Designing a minibinder against a bacterial group II intron maturase domain protein

Target, a bacterial group II intron maturase-specific domain-containing protein: MCGQTKIRIHRKTISRFKERVRELTNRNQGRSLSQIIKDLNQYLIGWWNYYRLTEARHLFKSLNGWIIRRLRCVVWKQWKNPRTKVRNLKKLGIAHKDAMLCGNARKKYWRMSKVKWVIFALPNRYFFERGLYLPAQ

Starting binder, 90 residues: SKLNKLRAEIKEVLKYDWEEMSDKELLALIDKFLKDVFKEFGFNPNADDSIDDAEMIKDDFKEGEITKAEAKENIEEASEEFIKAEKKLQ

The predicted pose of the binder on its target:
Amino acid sequence: MCGQTKIRIHRKTISRFKERVRELTNRNQGRSLSQIIKDLNQYLIGWWNYYRLTEARHLFKSLNGWIIRRLRCVVWKQWKNPRTKVRNLKKLGIAHKDAMLCGNARKKYWRMSKVKWVIFALPNRYFFERGLYLPAQ
Amino acid sequence: SKLNKLRAEIKEVLKYDWEEMSDKELLALIDKFLKDVFKEFGFNPNADDSIDDAEMIKDDFKEGEITKAEAKENIEEASEEFIKAEKKLQ
């Protein structure tokens, strides 16, 4: 870091950030999405304010995408069974046929969090409207 | 060659017997793989997507959603998708 014209974030700092976000977005704790976002924001606001002057926009875009995928996984798990998943996907604008395919899928969270119809139903905007703080980048 | 380097990195991470590794060793192996891919490809949309995939697979493993064998299969699957996307781009 010293002797460069630009400031970098250390790998250990990023690792600690990810571990904290994992704790705050843990799918096994039974917290509502609203509670998760509220707790996550308290951490994110402090972290972003401390690092906002660094020249690491690509890193921040990557971290933001990962955070939103984690939250998408939270929602997907909270919907629990295929019937609820199909119903909610339809409410969020997915056609019945596609909602049936997605809601009944037996794929793991990493796959489902990137499926086109799940992303369409749970876009970044879905979380921003529910208060998620990610600075405009 | 960036694609050849990627193939080599994928082969290297997948050659190990993940079931014989400790959880700590496996997470370190995945972290090294992610670091190497990010260093080589960090401003590439296909690489960003693949890095996110691998991070999510690591998360699923850490949270007990998948086994070591499943994590290996999932990393292989995500890496093959990355290779395909990079070939089409070029």

The site was largely helical and rich in positive charge, with target R22, R27, R69, R70, R111 and K114 lying among the aromatic W66, Y109 and W110. The starting binder faced it mainly through helices 3 and 4. All structures here were computed, and the binding effects estimated from them have not been tested in the laboratory.

1. The first design changed E to Y at position 63 in binder helix 3 and was predicted to bind better. The glutamate had only grazed target N28 and R70, whereas the tyrosine lay against N28 and Q29 and hydrogen-bonded to Q29. A ring with a polar tip plausibly suited this amide-bearing loop. This design became the parent.

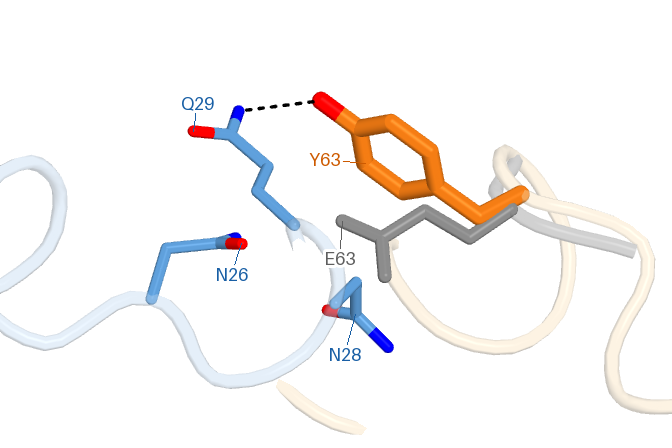
E to Y at position 63, with the old side chain gray, the new one orange, and target N26, N28 and Q29 blue. Only one of the repeated predictions is pictured each time, with dashes for its possible hydrogen bonds; the text goes by what most predictions agree on, which may be fewer bonds.

2. With D to E at position 60 in helix 3, predicted affinity decreased sharply. In the parent, the aspartate formed salt bridges with target R27 and K77, hydrogen-bonded to N28 and Y109, and rested against Y109. The edited binder could not be placed reliably. Since the charge was unchanged, side-chain length probably mattered.

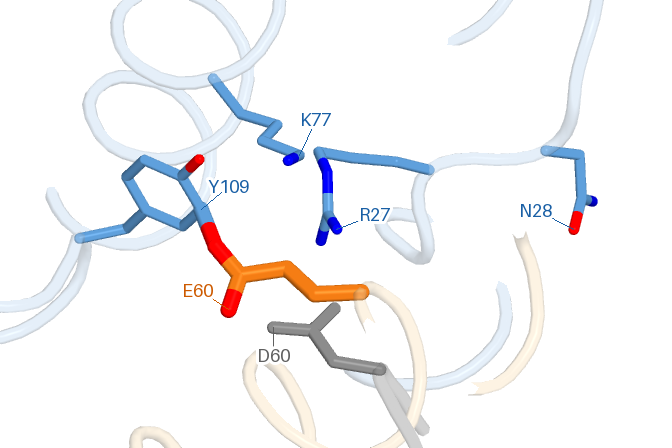
D to E at position 60, with target R27, N28, K77 and Y109.

3. The edit S to A at position 50 in helix 3 was computed to be unfavorable. Neither residue touched the target consistently. A backbone hydrogen bond between binder M56 and target R27 disappeared, but the contacts offered no direct explanation.

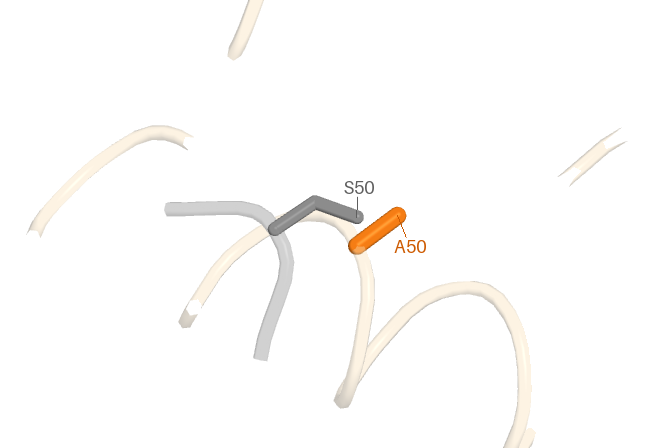
S to A at position 50, with no target residue near enough to show.

4. Changing A to M at position 78 in helix 4 gave a poorer predicted binder. Both residues lay against target W110, but the binder shifted, and its D48 and D49 lost their salt bridges to target K18 and R69 as other contacts formed. The longer side chain may not have fitted the original arrangement.

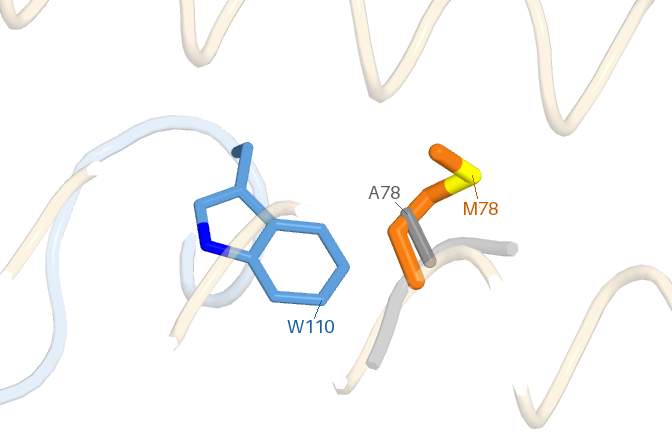
A to M at position 78, with target W110.

5. The edit D to K at position 53 in helix 3 was expected to reduce affinity. Lysine kept the contact with target W110 but lost the salt bridge to R69. A positive charge was probably unwelcome on so basic a surface.

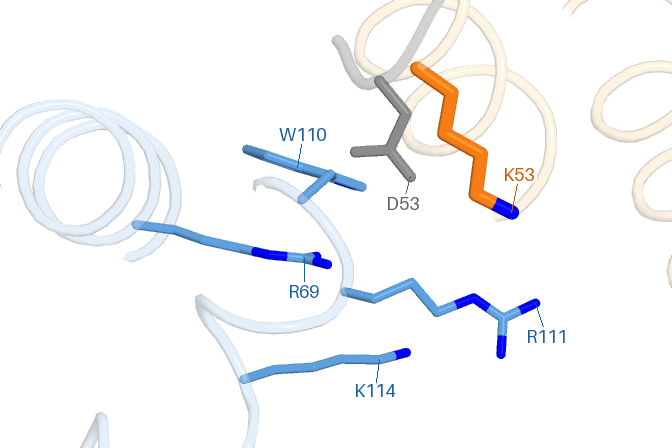
D to K at position 53, with target R69, W110, R111 and K114.

6. The design with N to L at position 74 in helix 4 was predicted to bind far worse. Asparagine had touched target K108 and W110, while leucine reached only W110. Binder E77 and A78 also lost their packing against that tryptophan, suggesting that the branched, nonpolar side chain unsettled this stretch of the interface.

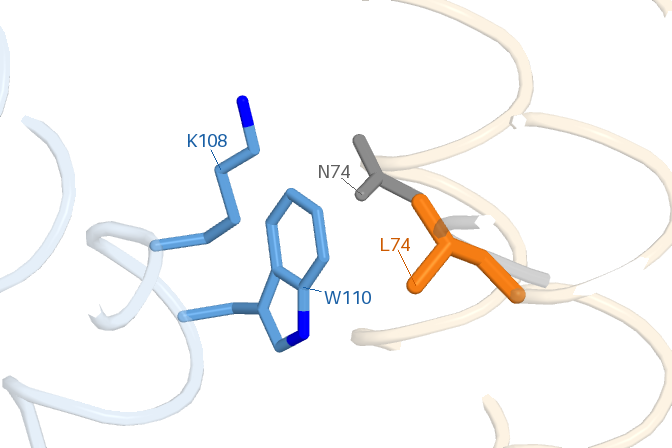
N to L at position 74, with target K108 and W110.

7. After D to E at position 49 in helix 3, predicted affinity decreased. Aspartate had held target R69 through a salt bridge, packing and a backbone hydrogen bond. Glutamate paired with target K114 instead, and nearby salt bridges rearranged. The extra reach apparently led the charge to a less useful partner.

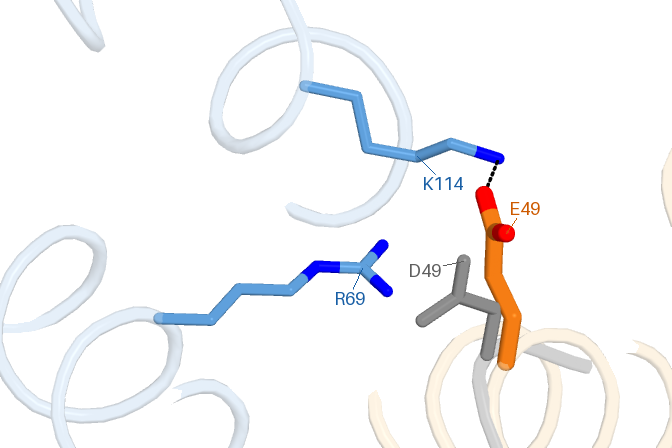
D to E at position 49, with target R69 and K114.

8. Changing E to L at position 77 in helix 4 was computed to be unfavorable. Glutamate had lain against target W110 and R111 and formed a salt bridge with R111, whereas leucine made no lasting contact. Charge pairing may have been what held this side chain against the target.

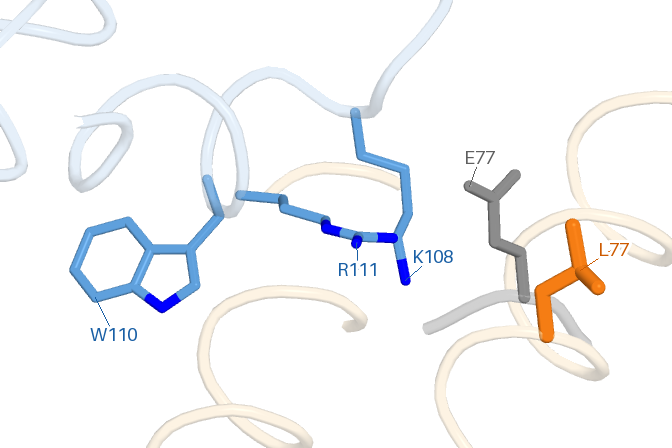
E to L at position 77, with target K108, W110 and R111.

9. The edit I to Y at position 57 in helix 3 produced a much poorer predicted binder. Isoleucine had sat against target W110, and with tyrosine no dependable binding arrangement emerged. The larger ring was probably too bulky for this hydrophobic contact.

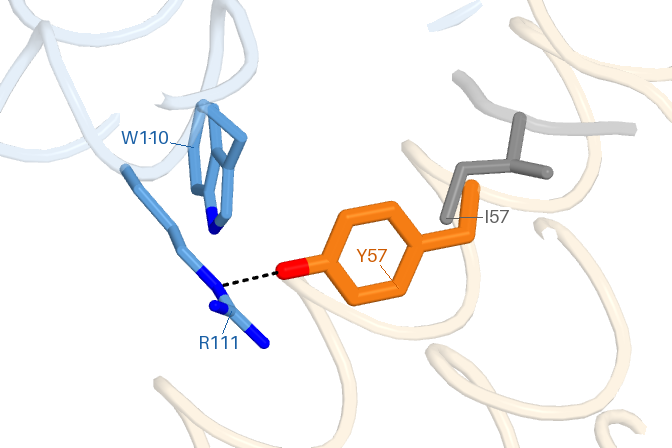
I to Y at position 57, with target W110 and R111.

10. Changing D to Y at position 60 was expected to reduce affinity greatly. The binder's position on the target became uncertain. A large, neutral ring could not replace the aspartate's salt bridges to target R27 and K77, and it may also have crowded Y109.

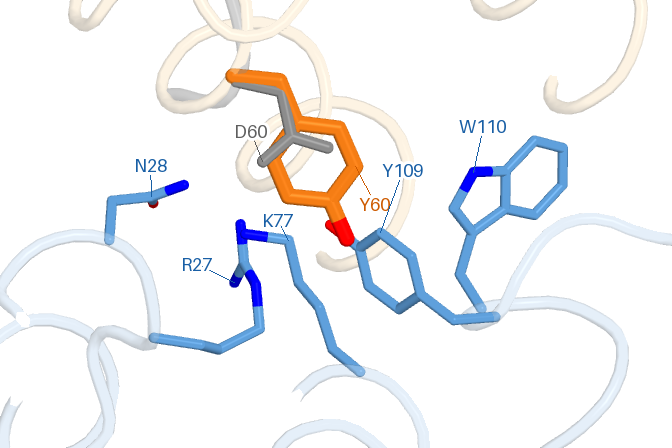
D to Y at position 60, overlaid on the parent's pose, with target R27, N28, K77, Y109 and W110.

11. With D to L at position 60, the design was predicted to bind far worse, and no reliable complex was obtained. Leucine branches like aspartate, but its side chain offers neither charge nor hydrogen bonds. Together, the edits at this position suggested a need for both a carboxylate and a short reach.

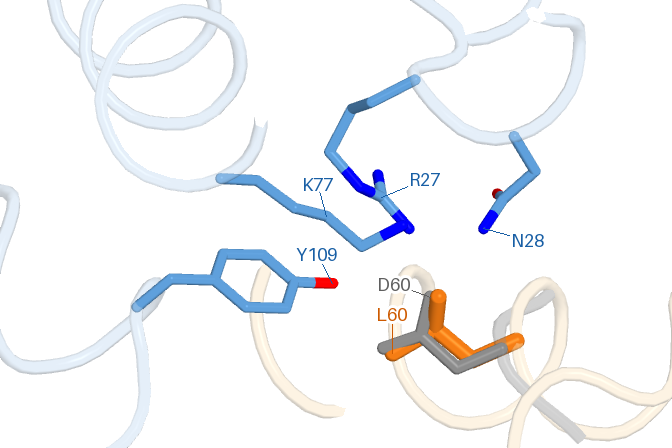
D to L at position 60, overlaid on the parent's pose, with target R27, N28, K77 and Y109.

12. The edit D to Q at position 49 gave a poorer predicted binder. Glutamine only brushed target R69 and K114, giving up the aspartate's hold on R69, and binder M56 lost contact with target R27. Like glutamate, it was longer than aspartate, so a short acid seemed the best match for R69.

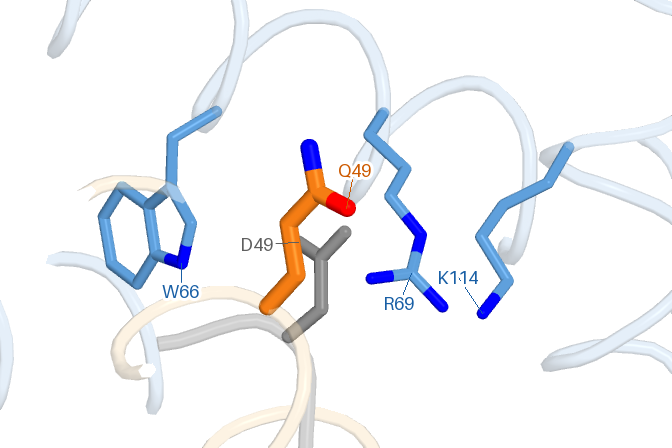
D to Q at position 49, with target W66, R69 and K114.

13. Changing M to D at position 56 in helix 3 was computed to be highly unfavorable. Methionine had nestled against target R27, C73 and Y109, with a backbone hydrogen bond to R27. The aspartate design had no trustworthy placement. Even on a basic target, this spot probably called for nonpolar bulk.

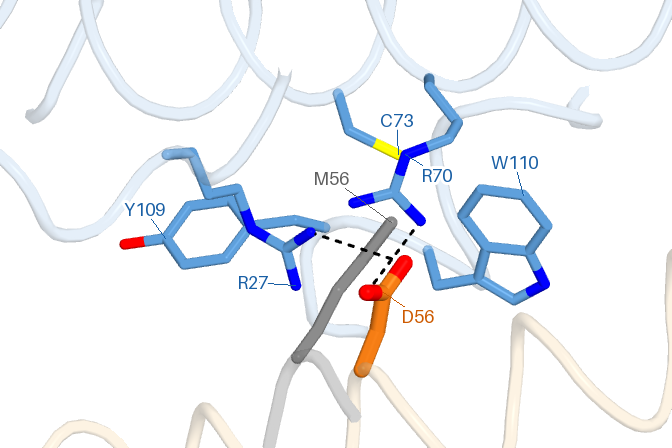
M to D at position 56, with target R27, R70, C73, Y109 and W110.

14. With F to E at position 38 in helix 2, predicted affinity increased greatly. Phenylalanine had made no consistent target contact. Glutamate lightly touched target S15, K18 and R22, and binder D48 gained a backbone hydrogen bond with target W66. Attraction to the nearby positive charges may have helped, although such light contacts did not fully explain the size of the gain. This design, which retained Y63, became the parent.

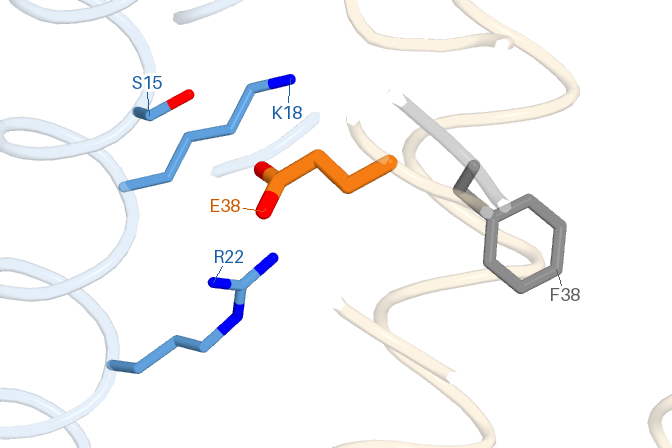
F to E at position 38, with target S15, K18 and R22.

15. The edit Y to A at position 63 was expected to reduce affinity. Alanine lost the tyrosine's contacts with target N28 and Q29, and binder D60 and E65 no longer hydrogen-bonded to N28. The ring may therefore have supported its neighbors' contacts as well as making its own.

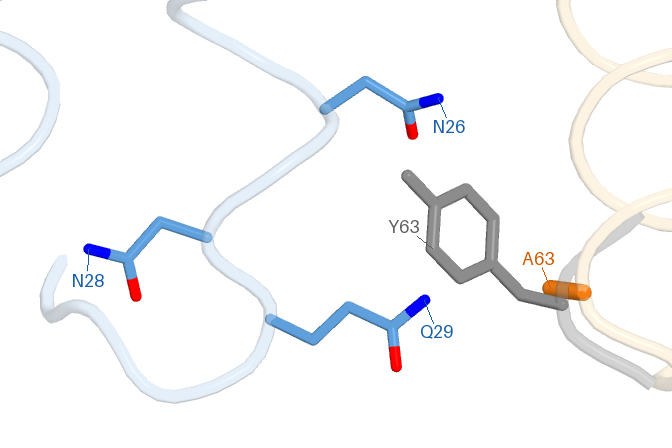
Y to A at position 63, with target N26, N28 and Q29.

16. The design with F to R at position 43, in a binder loop, was predicted to bind much worse. Phenylalanine had rested on target R11 and I14. Arginine instead hydrogen-bonded to the backbone of target I9, and the bond between binder D48 and target W66 was lost. The likely costs were lost nonpolar packing and a positive charge near R11.

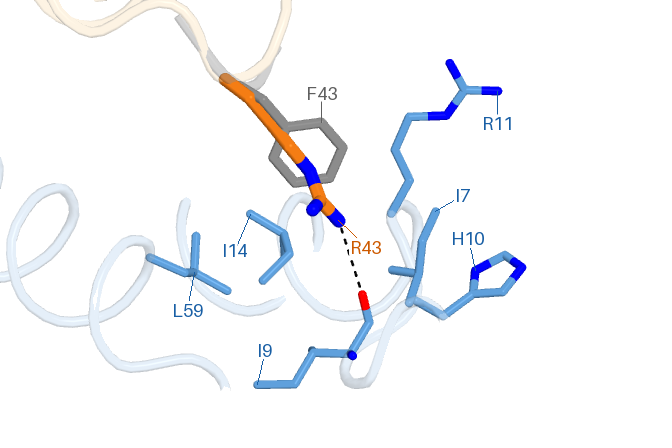
F to R at position 43, with target I7, I9, H10, R11, I14 and L59.

The best design overall was design 14, which combined E to Y at position 63 with F to E at position 38. It was predicted to bind far better than the starting binder, and its interface was modeled with confidence.

Final binder: SKLNKLRAEIKEVLKYDWEEMSDKELLALIDKFLKDVEKEFGFNPNADDSIDDAEMIKDDFKYGEITKAEAKENIEEASEEFIKAEKKLQ

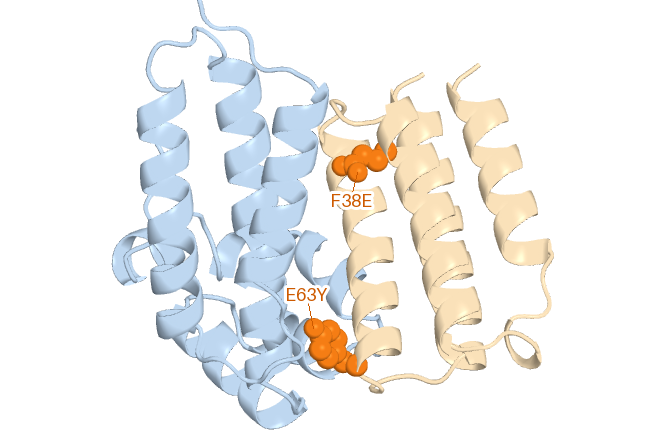
The final complex, with the target pale blue, the binder pale orange, and the changed side chains E38 and Y63 as orange spheres.

The predictions favored a binder whose acidic helix 3 carried most of the interface. Short acids were preferred at binder position 60, facing target R27, N28 and Y109, and at position 49, facing R69. Binder D53 also paired with target R69, and binder E77 in helix 4 with target R111. Binder D48, D52 and E81 added salt bridges but were never edited. At the edge of the site, glutamate was strongly preferred to phenylalanine at position 38, near target K18 and R22.

Among these charges, the predictions favored closely fitted packing: binder M56 against target C73 and Y109, binder I57, N74 and a small A78 near target W110, binder F43 against target R11 and I14, and binder Y63 along the target's N28 and Q29. They argued against lengthening or neutralizing the aspartates at 49 and 60, adding positive charge at 43 or 53, and enlarging 57 or 78. They also disfavored leucine at 74 or 77, alanine at 50 or 63, and aspartate in place of the methionine at 56.